Methylated-DNA--protein-cysteine methyltransferase from Actinomycetes and a 64-residue minibinder

The target is methylated-DNA--protein-cysteine methyltransferase, from Actinomycetes.

Target sequence: MTTRKLPDRGLTYRTVDSPVGSLTLAGVGGTLMRLEFDGQRRREPESPVRRVDEGAFPEAAAQLAAYFEGSLSHFRVDLHVAGTDFQQRVWAAVRSIPYGQTRSYAQIAEQIGSPGASRAVGSAVGRNPVPIIVPCHRVIGSSGVLTGYVGGVDRKKTLLAGERGWASRDPGVSRRPSSPPESRRPAAPAPH

Starting binder sequence: MSVEEFVRRYGLSSSGEPPPEFDEEEKAILAKTLKWFLRREKNLPPGLREAIERYIERYDPERR

In silico complex, binder last:
């Protein structure tokens, strides 16, 4: 079993302003590993060493600004997210959800080859260490209900509404009906 | 940023009206985004800044 928590030593931290409040970025060697909302409940103990560098993660900071301006629909940020094999598959599927679209937990479960695992998918979605960039706000209940979000339901609504509104303003941004990228049958009966 | 590009991106009319398809929550969210935008952007044409400020005044639930 791989480690279930982020490295807690040597992290560099940066804050950026946003329409949804202050965002804290953290990582190592230019690789982003965490994004936290202001007031978000921490799942990990604070790092015993905290280095603040307001110039860190310049690509992530610039792309977050462009995202909130409505001029960026696809993040290209170097990420390292630690998690189990199942979590990694869930987060990869979440990253594939296009801007302005949503998927249900069941659709994610099917996409990763684990139909019927919707509850486990929900748990993995809630443990996403880099929200927004890994767009877990785009995963919703099958009835359309917003059942939870690491940054709170109000932020989830804000992100979804912004994507819906800004997508309609730029002709180059796709607003196709929510459908996953071409899904493929899992090639192997892989365990978690 | 040009006035034309701004109008396309945010959908404000020259009178500062939101896109007609926005509901009240979306109008409020746009106001929050425009406030954040004004904190970042220092070199807006005066007419554009005024239009943005009028929008915020009307639709920001936190503004007096």
């Amino acid at each position: 079993m791989t480690t279930r928590k982020l490295p807690d030593r040597g992290l560099t931290y940066r804050t950026v302003d946003s329409p949804v409040g202050s965002l804290t970025l953290a990582g190592v060697g230019g690789t982003l590993m965490r994004l936290e909302f202001d007031g978000q409940r921490r799942r990990e103990p604070e790092s015993p060493v905290r280095r603040v560098d307001e110039g860190a993660f310049p690509e992530a900071a610039a792309q977050l600004a462009a995202y909130f301006e409505g001029s960026l629909s696809h993040f290209r940020v170097d990420l390292h997210v630690a998690g189990t094999d199942f979590q990694q598959r869930v987060w990869a599927a979440v990253r594939s959800i296009p801007y302005g679209q949503t998927r249900s937990y069941a659709q994610i479960a099917e996409q990763i080859g684990s139909p019927g695992a919707s509850r486990a998918v929900g748990s993995a979605v809630g443990r996403n260490p880099v929200p927004i960039i890994v767009p877990c706000h785009r995963v919703i209940g099958s009835s359309g209900v917003l059942t939870g979000y690491v940054g709170g339901v109000d932020r989830k609504k804000t992100l979804l509404a912004g994507e819906r509104g800004w997508a309609s303003r730029d002709p180059g941004v796709s607003r196709r009906p929510s459908s996953p990228p071409e899904s493929r049958r899992p090639a192997a009966p892989a365990p978690h | 940023m040009s006035v034309e590009e701004f109008v396309r991106r945010y959908g404000l009319s020259s009178s500062g009206e939101p896109p007609p398809e926005f509901d009240e929550e979306e109008k409020a969210i746009l106001a929050k985004t425009l406030k954040w935008f004004l904190r970042r952007e220092k070199n807006l044409p005066p007419g554009l800044r005024e239009a943005i400020e009028r929008y915020i005044e009307r639709y920001d639930p936190e503004r007096r």

All structures and binding outcomes described here are computational estimates based on predicted interfaces; none has been measured.

The first mutant combines three substitutions in the binder: R9L in helix 1, F22Q in the loop before helix 2, and F37L in helix 2. Predicted affinity decreases sharply, and the starting design remains the parent. In that parent, Arg9 sits loosely near the target's Glu69, Ser71, Trp166 and Arg169, while Phe22 and Phe37 have no lasting contact with the target. The mutant has no dependable predicted placement on the target, so its new contacts cannot be read. Losing the positive charge of Arg9 close to the target's Glu69 may contribute, but the three changes were made together and none can be blamed alone.

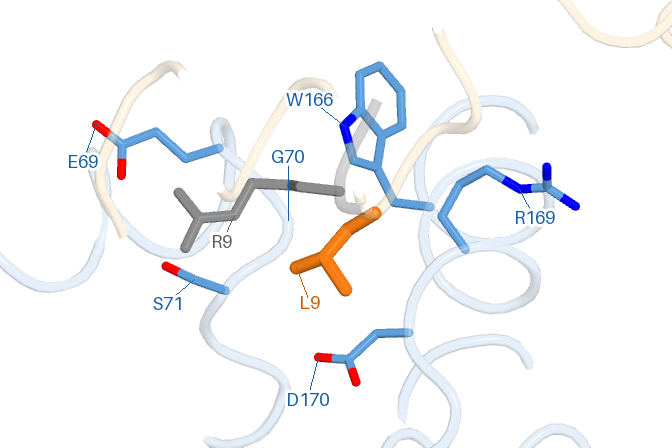
R9L on the binder, with the old side chain in gray, the new one in orange and the target's Glu69, Gly70, Ser71, Trp166, Arg169 and Asp170 in blue; the variant is laid onto the parent's pose. Only one of the repeated predictions is pictured each time, with dashes for its possible hydrogen bonds; the text goes by what most predictions agree on, which may be fewer bonds.

The next mutant carries E41D, in the loop that follows helix 2 of the binder. This substitution is expected to reduce affinity, and the parent is kept. Glu41 has no lasting contact with the target, and aspartate has the same charge on a side chain only slightly shorter. The predicted placement of the mutant is nevertheless unreliable. Nothing in the contacts accounts for the result.

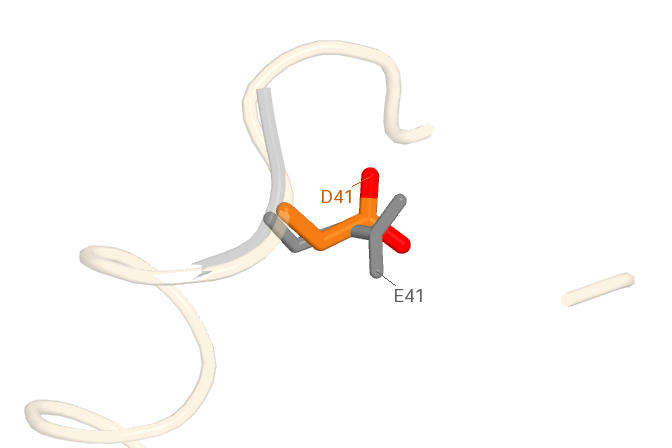
E41D on the binder, old side chain gray and new one orange, with no target residue close enough to be drawn.

Three substitutions come together in the following mutant: V3I in helix 1, E21R in the loop before helix 2, and I29V in helix 2. Predicted affinity increases, and this mutant becomes the parent. Residue 3 has no lasting contact with the target before or after. Glu21 lies loosely near the target's Arg169, and Arg21 makes no steady contact. Ile29 packs against the target's Thr158 and Trp166; Val29 packs against Thr158 and Ala161. Elsewhere, the binder's Asp23 and Glu25 gain salt bridges with the target's Arg164, and Arg39 gains a hydrogen bond to the backbone of Ser18. In exchange, Glu25 no longer packs on Lys157, Leu30 on Trp166, or Thr33 on Pro19. The new charge pairs may favor the complex, but the gain cannot be assigned to any one of the substitutions.

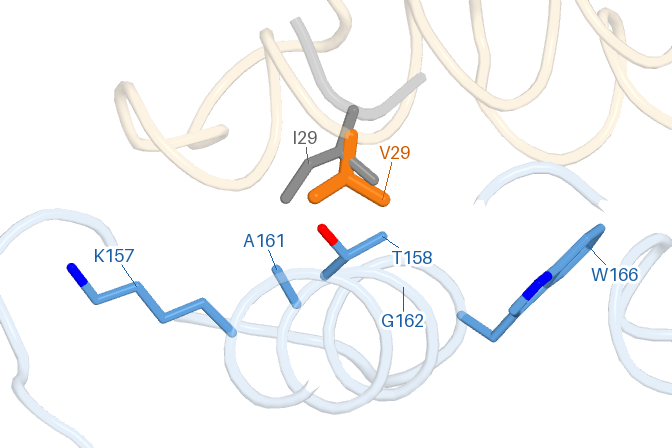
I29V on the binder, old side chain gray and new one orange, beside the target's Lys157, Thr158, Ala161, Gly162 and Trp166 in blue.

E26G alters a position in helix 2 of the binder. Predicted affinity falls steeply, and the parent is retained. Glu26 forms a salt bridge with the target's Arg164 and also packs against it and Ala161. Glycine has no side chain with which to replace either the charge or the packing, which probably explains much of the loss. The mutant has no trustworthy predicted placement.

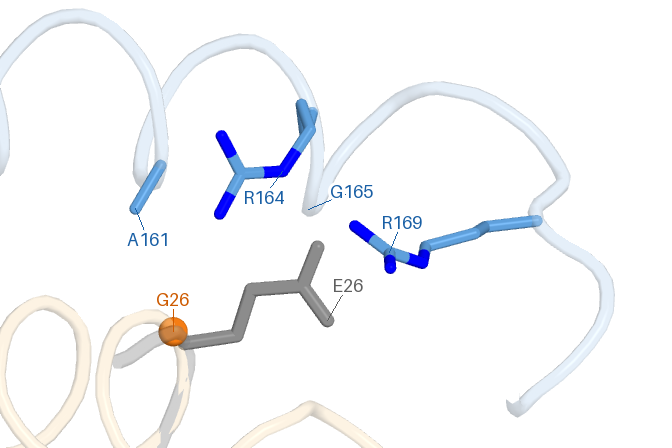
E26G on the binder, old residue gray and new one orange, with the target's Ala161, Arg164, Gly165 and Arg169 in blue; the variant is laid onto the parent's pose.

The same helix 2 position is changed again, this time as E26R. The mutant is expected to bind far more weakly than the parent, which stays in place. Here the side chain remains long, but its charge is reversed. Where Glu26 pairs with the target's Arg164, Arg26 would bring a second positive charge to the same place, and repulsion is a likely reason for the decline. Again, the model finds no reliable way to seat the mutant on the target.

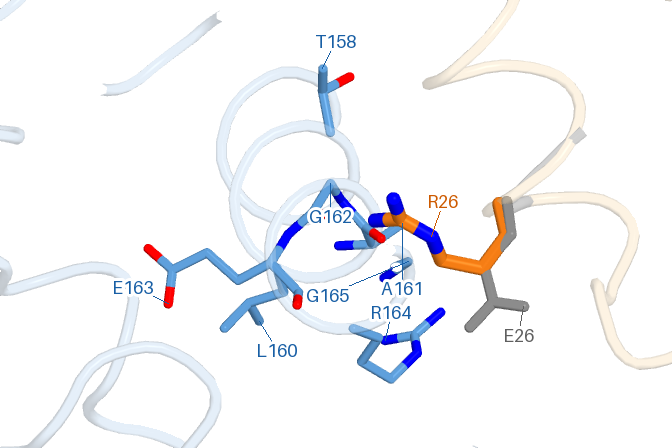
E26R on the binder, old side chain gray and new one orange, with the target's Thr158, Leu160, Ala161, Gly162, Glu163, Arg164 and Gly165 in blue; the variant is laid onto the parent's pose.

D23S lies in the loop leading into helix 2 of the binder. A large decrease in predicted affinity follows, so the parent does not change. Asp23 forms a salt bridge with the target's Arg164, whereas Ser23 has no steady contact with the target. Serine is small and polar but uncharged, so it cannot restore that pairing; this is the simplest explanation for the loss. The binder's Glu25 and Glu26 also pair with Arg164 in the parent, yet their presence does not appear to make Asp23 dispensable.

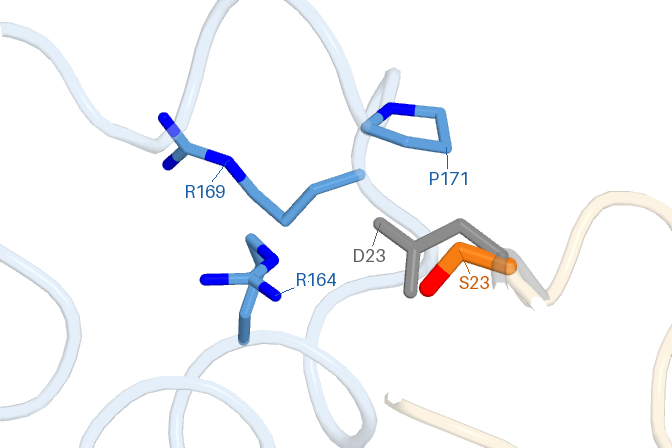
D23S on the binder, old side chain gray and new one orange, near the target's Arg164, Arg169 and Pro171 in blue.

In the mutant F37E, a residue of helix 2 changes from aromatic to acidic. Predicted affinity decreases greatly, and the parent is carried on. Phe37 now packs on the target's Glu69. Replacing it with glutamate would set one negative charge near another, which may well disfavor the complex. The mutant has no dependable placement, so this repulsion is inferred rather than seen in the model.

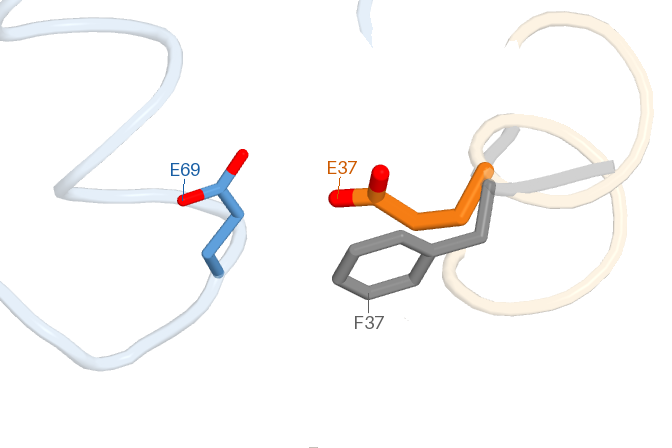
F37E on the binder, old side chain gray and new one orange, with the target's Glu69 in blue; the variant is laid onto the parent's pose.

R21D returns to the loop before helix 2 of the binder. The substitution is predicted to enhance affinity, and the mutant becomes the new parent. Arg21 has no lasting contact with the target, while Asp21 forms a salt bridge with the target's Arg169. The opposite charges offer a plausible reason for the improvement. Other contacts appear too: Tyr10 hydrogen-bonds to the backbone of the target's Gly70, and both Phe22 and Leu30 pack on Trp166.

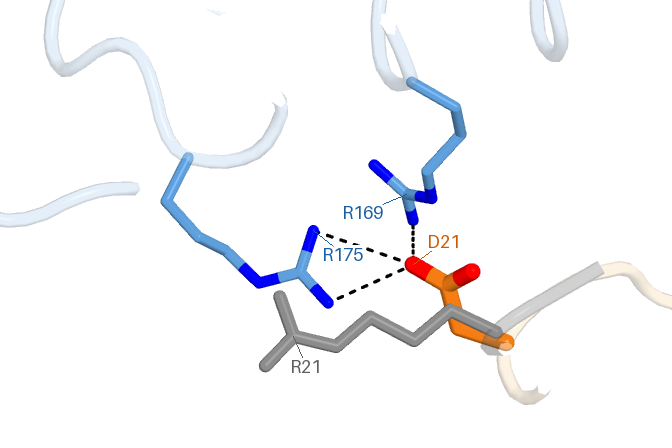
R21D on the binder, old side chain gray and new one orange, with the target's Arg169 and Arg175 in blue; the old binder is laid onto the new pose.

E41D is now made in the current parent, again in the loop after helix 2. In this setting predicted affinity increases, and the mutant takes over as the parent. Residue 41 still has no steady contact with the target, either as glutamate or as aspartate. The one recorded gain is at a distance in the sequence, where the binder's Tyr10 now packs on the target's Asp170. How a small change at position 41 leads to this is not clear from the contacts. The same substitution was unfavorable in the starting design, so its predicted effect depends on the rest of the binder.

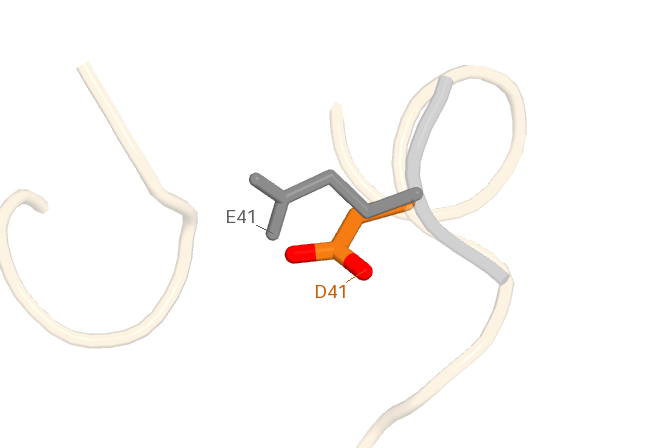
E41D on the binder in the later parent, old side chain gray and new one orange, with no target residue close enough to be drawn.

With E26D, helix 2 keeps an acidic residue at position 26, but a shorter one. Predicted affinity drops sharply and the parent stands. Glu26 packs on the target's Ala161 and Gly165 and holds a salt bridge with Arg164. Aspartate has the same negative charge, so charge alone seems insufficient here; the shorter side chain may not reach its partners as well. The mutant's predicted placement is too uncertain to show where Asp26 would lie.

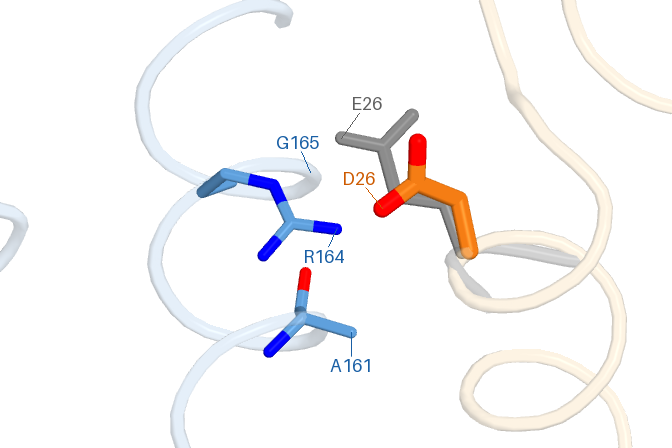
E26D on the binder, old side chain gray and new one orange, with the target's Ala161, Arg164 and Gly165 in blue; the variant is laid onto the parent's pose.

R9P is a substitution in helix 1 of the binder. It is expected to reduce affinity severely, and the parent is unchanged. In this parent Arg9 forms a salt bridge with the target's Asp170. Proline is uncharged and cannot form one, which probably counts against it. Proline also fits poorly inside helices, so this mutant does not separate the loss of charge from a disturbance of the helix. No reliable placement is predicted.

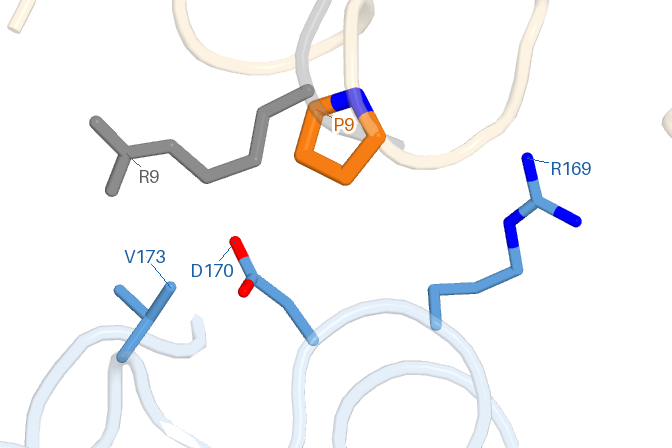
R9P on the binder, old side chain gray and new one orange, with the target's Arg169, Asp170 and Val173 in blue; the variant is laid onto the parent's pose.

L12P falls in the loop just after helix 1 of the binder. Predicted affinity increases, and the mutant becomes the parent. Neither Leu12 nor Pro12 has a lasting contact with the target. Nearby, the backbone of the binder's Arg9 gains a hydrogen bond to the target's Arg169, while Thr33 in helix 2 stops packing on Trp166. These changes are indirect, and they do not establish why proline is favored.

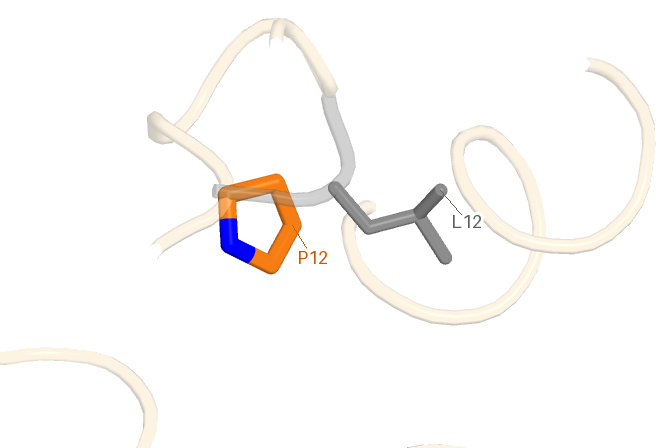
L12P on the binder, old side chain gray and new one orange, with no target residue close enough to be drawn.

E26Q keeps nearly the size and shape of the helix 2 glutamate but removes its charge. Predicted affinity again decreases by a large margin, leaving the parent as it was. Glu26 packs on the target's Ala161, Arg164 and Gly165 and forms a salt bridge with Arg164. Glutamine remains polar, but it cannot make that charge pair, which is the likely cost. The mutant is not placed with any confidence.

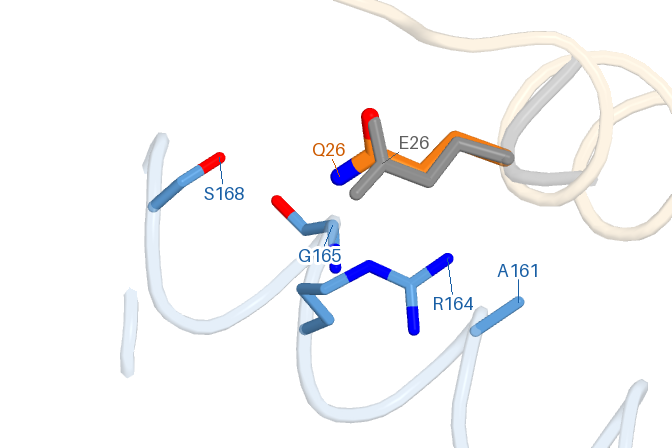
E26Q on the binder, old side chain gray and new one orange, with the target's Ala161, Arg164, Gly165 and Ser168 in blue; the variant is laid onto the parent's pose.

Y10L replaces an aromatic residue in helix 1 of the binder. The mutant is predicted to have much lower affinity, and the parent is kept. Tyr10 hydrogen-bonds to the backbone of the target's Gly70 and packs on Trp166, Arg169 and Asp170. Leu10 has no steady contact at all. Leucine is hydrophobic, but it lacks both the aromatic ring and the hydroxyl group, and this probably matters. The binder also shifts on the target: Met1 and Phe6 leave Glu69, and Met1 moves to Trp166 and Arg169.

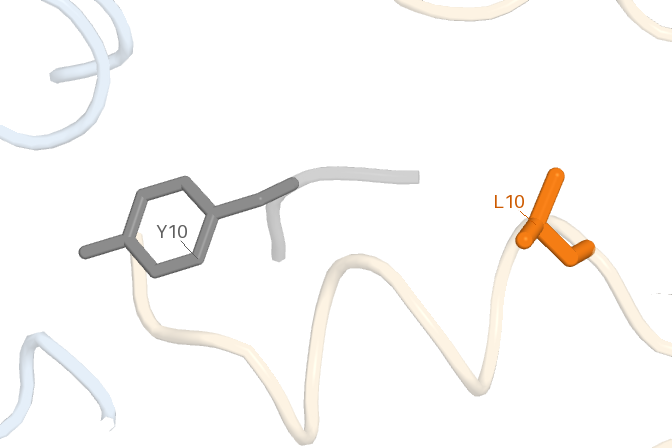
Y10L on the binder, old side chain gray and new one orange, with no target residue close enough to be drawn; the old binder is laid onto the new pose.

Y10D places a small acidic residue at the same helix 1 position. Predicted affinity decreases steeply, and the parent remains. Asp10 is left with only a loose approach to the target's Arg169, in place of tyrosine's hydrogen bond and broad packing. Aspartate is polar and charged but has no aromatic surface, a probable reason for the loss. The binder shifts here as well. Met1 and Phe6 lose their contacts with Glu69, while Ile3 packs on Glu69 and Trp166 and Lys32 hydrogen-bonds to Thr158. These new contacts do not appear to compensate.

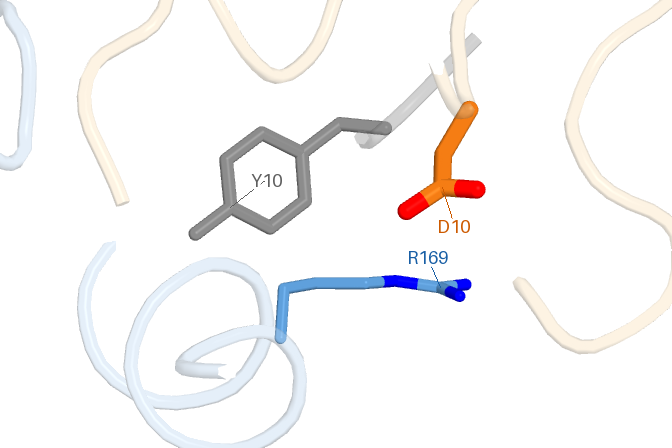
Y10D on the binder, old side chain gray and new one orange, with the target's Arg169 in blue; the old binder is laid onto the new pose.

The next mutant joins F22H, in the loop before helix 2, with K32F and W36T, both in helix 2. Affinity is expected to fall sharply, and the parent is retained. Phe22 packs on the target's Gly165, Trp166 and Arg169, and Lys32 lies loosely near Pro19 and Thr158. Trp36 hydrogen-bonds to the backbone of Asp17 and packs on Asp17, Ser18, Pro19, Ala65, Phe68 and Glu69. Threonine is far smaller than tryptophan and could not cover that surface, which may explain part of the loss. The contributions of the three substitutions cannot be separated here, and no dependable placement is predicted.

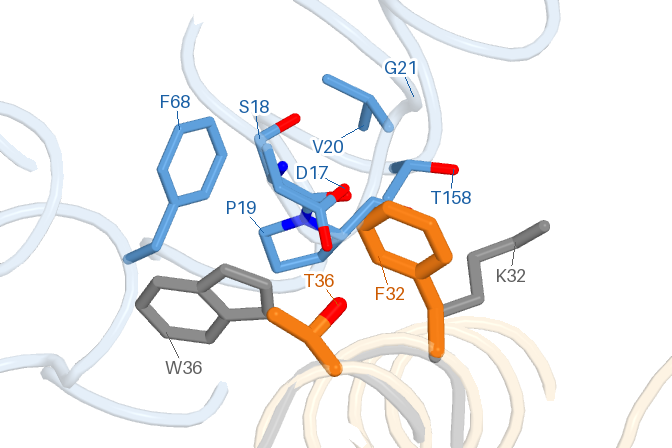
W36T and K32F on the binder, old side chains gray and new ones orange, with the target's Asp17, Ser18, Pro19, Val20, Gly21, Phe68 and Thr158 in blue; the variant is laid onto the parent's pose.

W36K changes the helix 2 tryptophan by itself. Predicted affinity decreases sharply, and the parent does not change. The contacts at stake are those just described, from the target's Asp17 to Glu69. Lysine is long and could carry its charge toward acidic residues, but it has no aromatic surface to pack against Pro19, Ala65 and Phe68, and that is a likely reason for the decline. Altering Trp36 alone is therefore enough to undo the predicted complex.

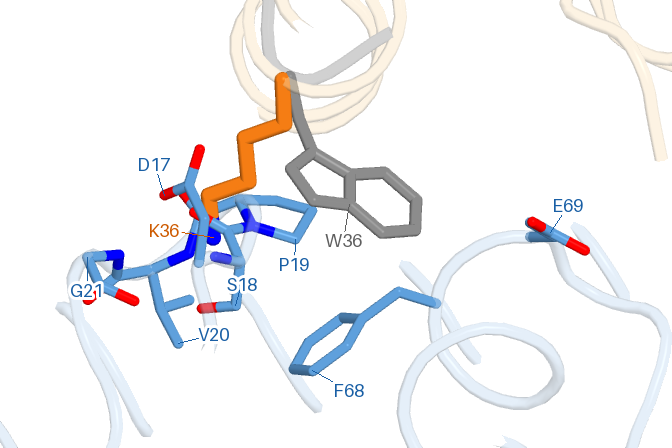
W36K on the binder, old side chain gray and new one orange, with the target's Asp17, Ser18, Pro19, Val20, Gly21, Phe68 and Glu69 in blue; the variant is laid onto the parent's pose.

S15E adds a negative charge in the loop after helix 1 of the binder. Predicted affinity stays essentially the same, and the parent is kept. Neither Ser15 nor Glu15 makes a steady contact with the target, which is consistent with so small an effect.

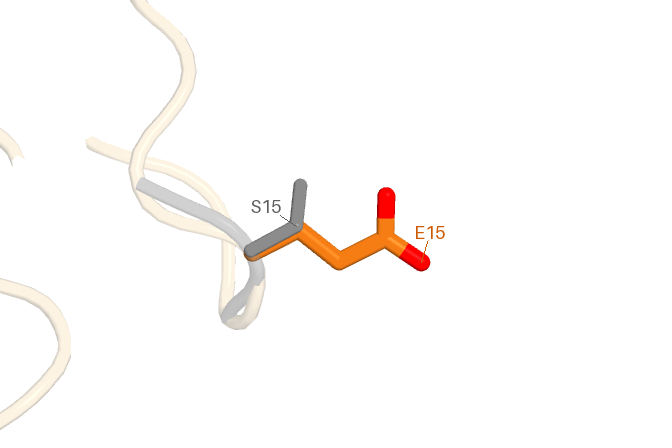
S15E on the binder, old side chain gray and new one orange, with no target residue close enough to be drawn.

The best design overall is the parent that came from L12P. Relative to the starting binder it carries V3I, L12P, E21D, I29V and E41D, and its predicted affinity is far higher.

Best binder sequence: MSIEEFVRRYGPSSSGEPPPDFDEEEKAVLAKTLKWFLRRDKNLPPGLREAIERYIERYDPERR

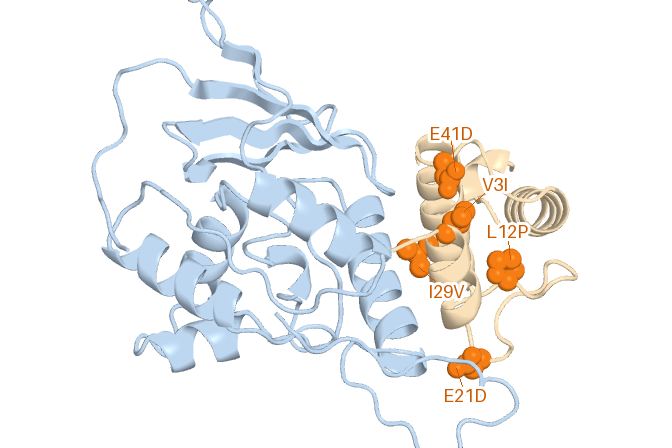
The whole complex, with the target in pale blue, the binder in pale orange and the side chains that differ from the starting design shown as orange spheres.

The predictions favor a binder that combines aromatic packing with well-placed charges. In helix 2, Trp36 covers the target's Pro19, Ala65 and Phe68 and hydrogen-bonds to the backbone of Asp17; lysine fails there alone, and threonine fails in company. In helix 1, Tyr10 serves Gly70, Trp166, Arg169 and Asp170, and neither leucine nor aspartate replaces it. Phe37 beside Glu69 should not become acidic; leucine there was tried only with other changes. Phe22 packs on Trp166, but its own importance remains untested.

The target's arginines call for acidic partners. Position 26 is the most demanding: glycine, arginine, aspartate and glutamine all fail, so the predictions favor glutamate, with both its charge and its length, opposite Arg164. Asp23 supports the same arginine, and serine is a poor substitute. Asp21 pairs with Arg169 and is preferred to arginine. In the other direction, Arg9 pairs with Asp170, and proline is best avoided there, whether for its lack of charge or its effect on the helix. Arg39 and Arg40 pair with Asp17 and Glu69, though neither was varied.

Valine at position 29 suits the surface around Thr158 and Ala161, but it arrived with other substitutions, so its own value is uncertain. Away from the contacts, Pro12 is favored, Asp41 helps only in the later design, and position 15 tolerates glutamate. The predictions therefore favor preserving the aromatic and charged contacts first, and retesting peripheral changes whenever the rest of the binder changes.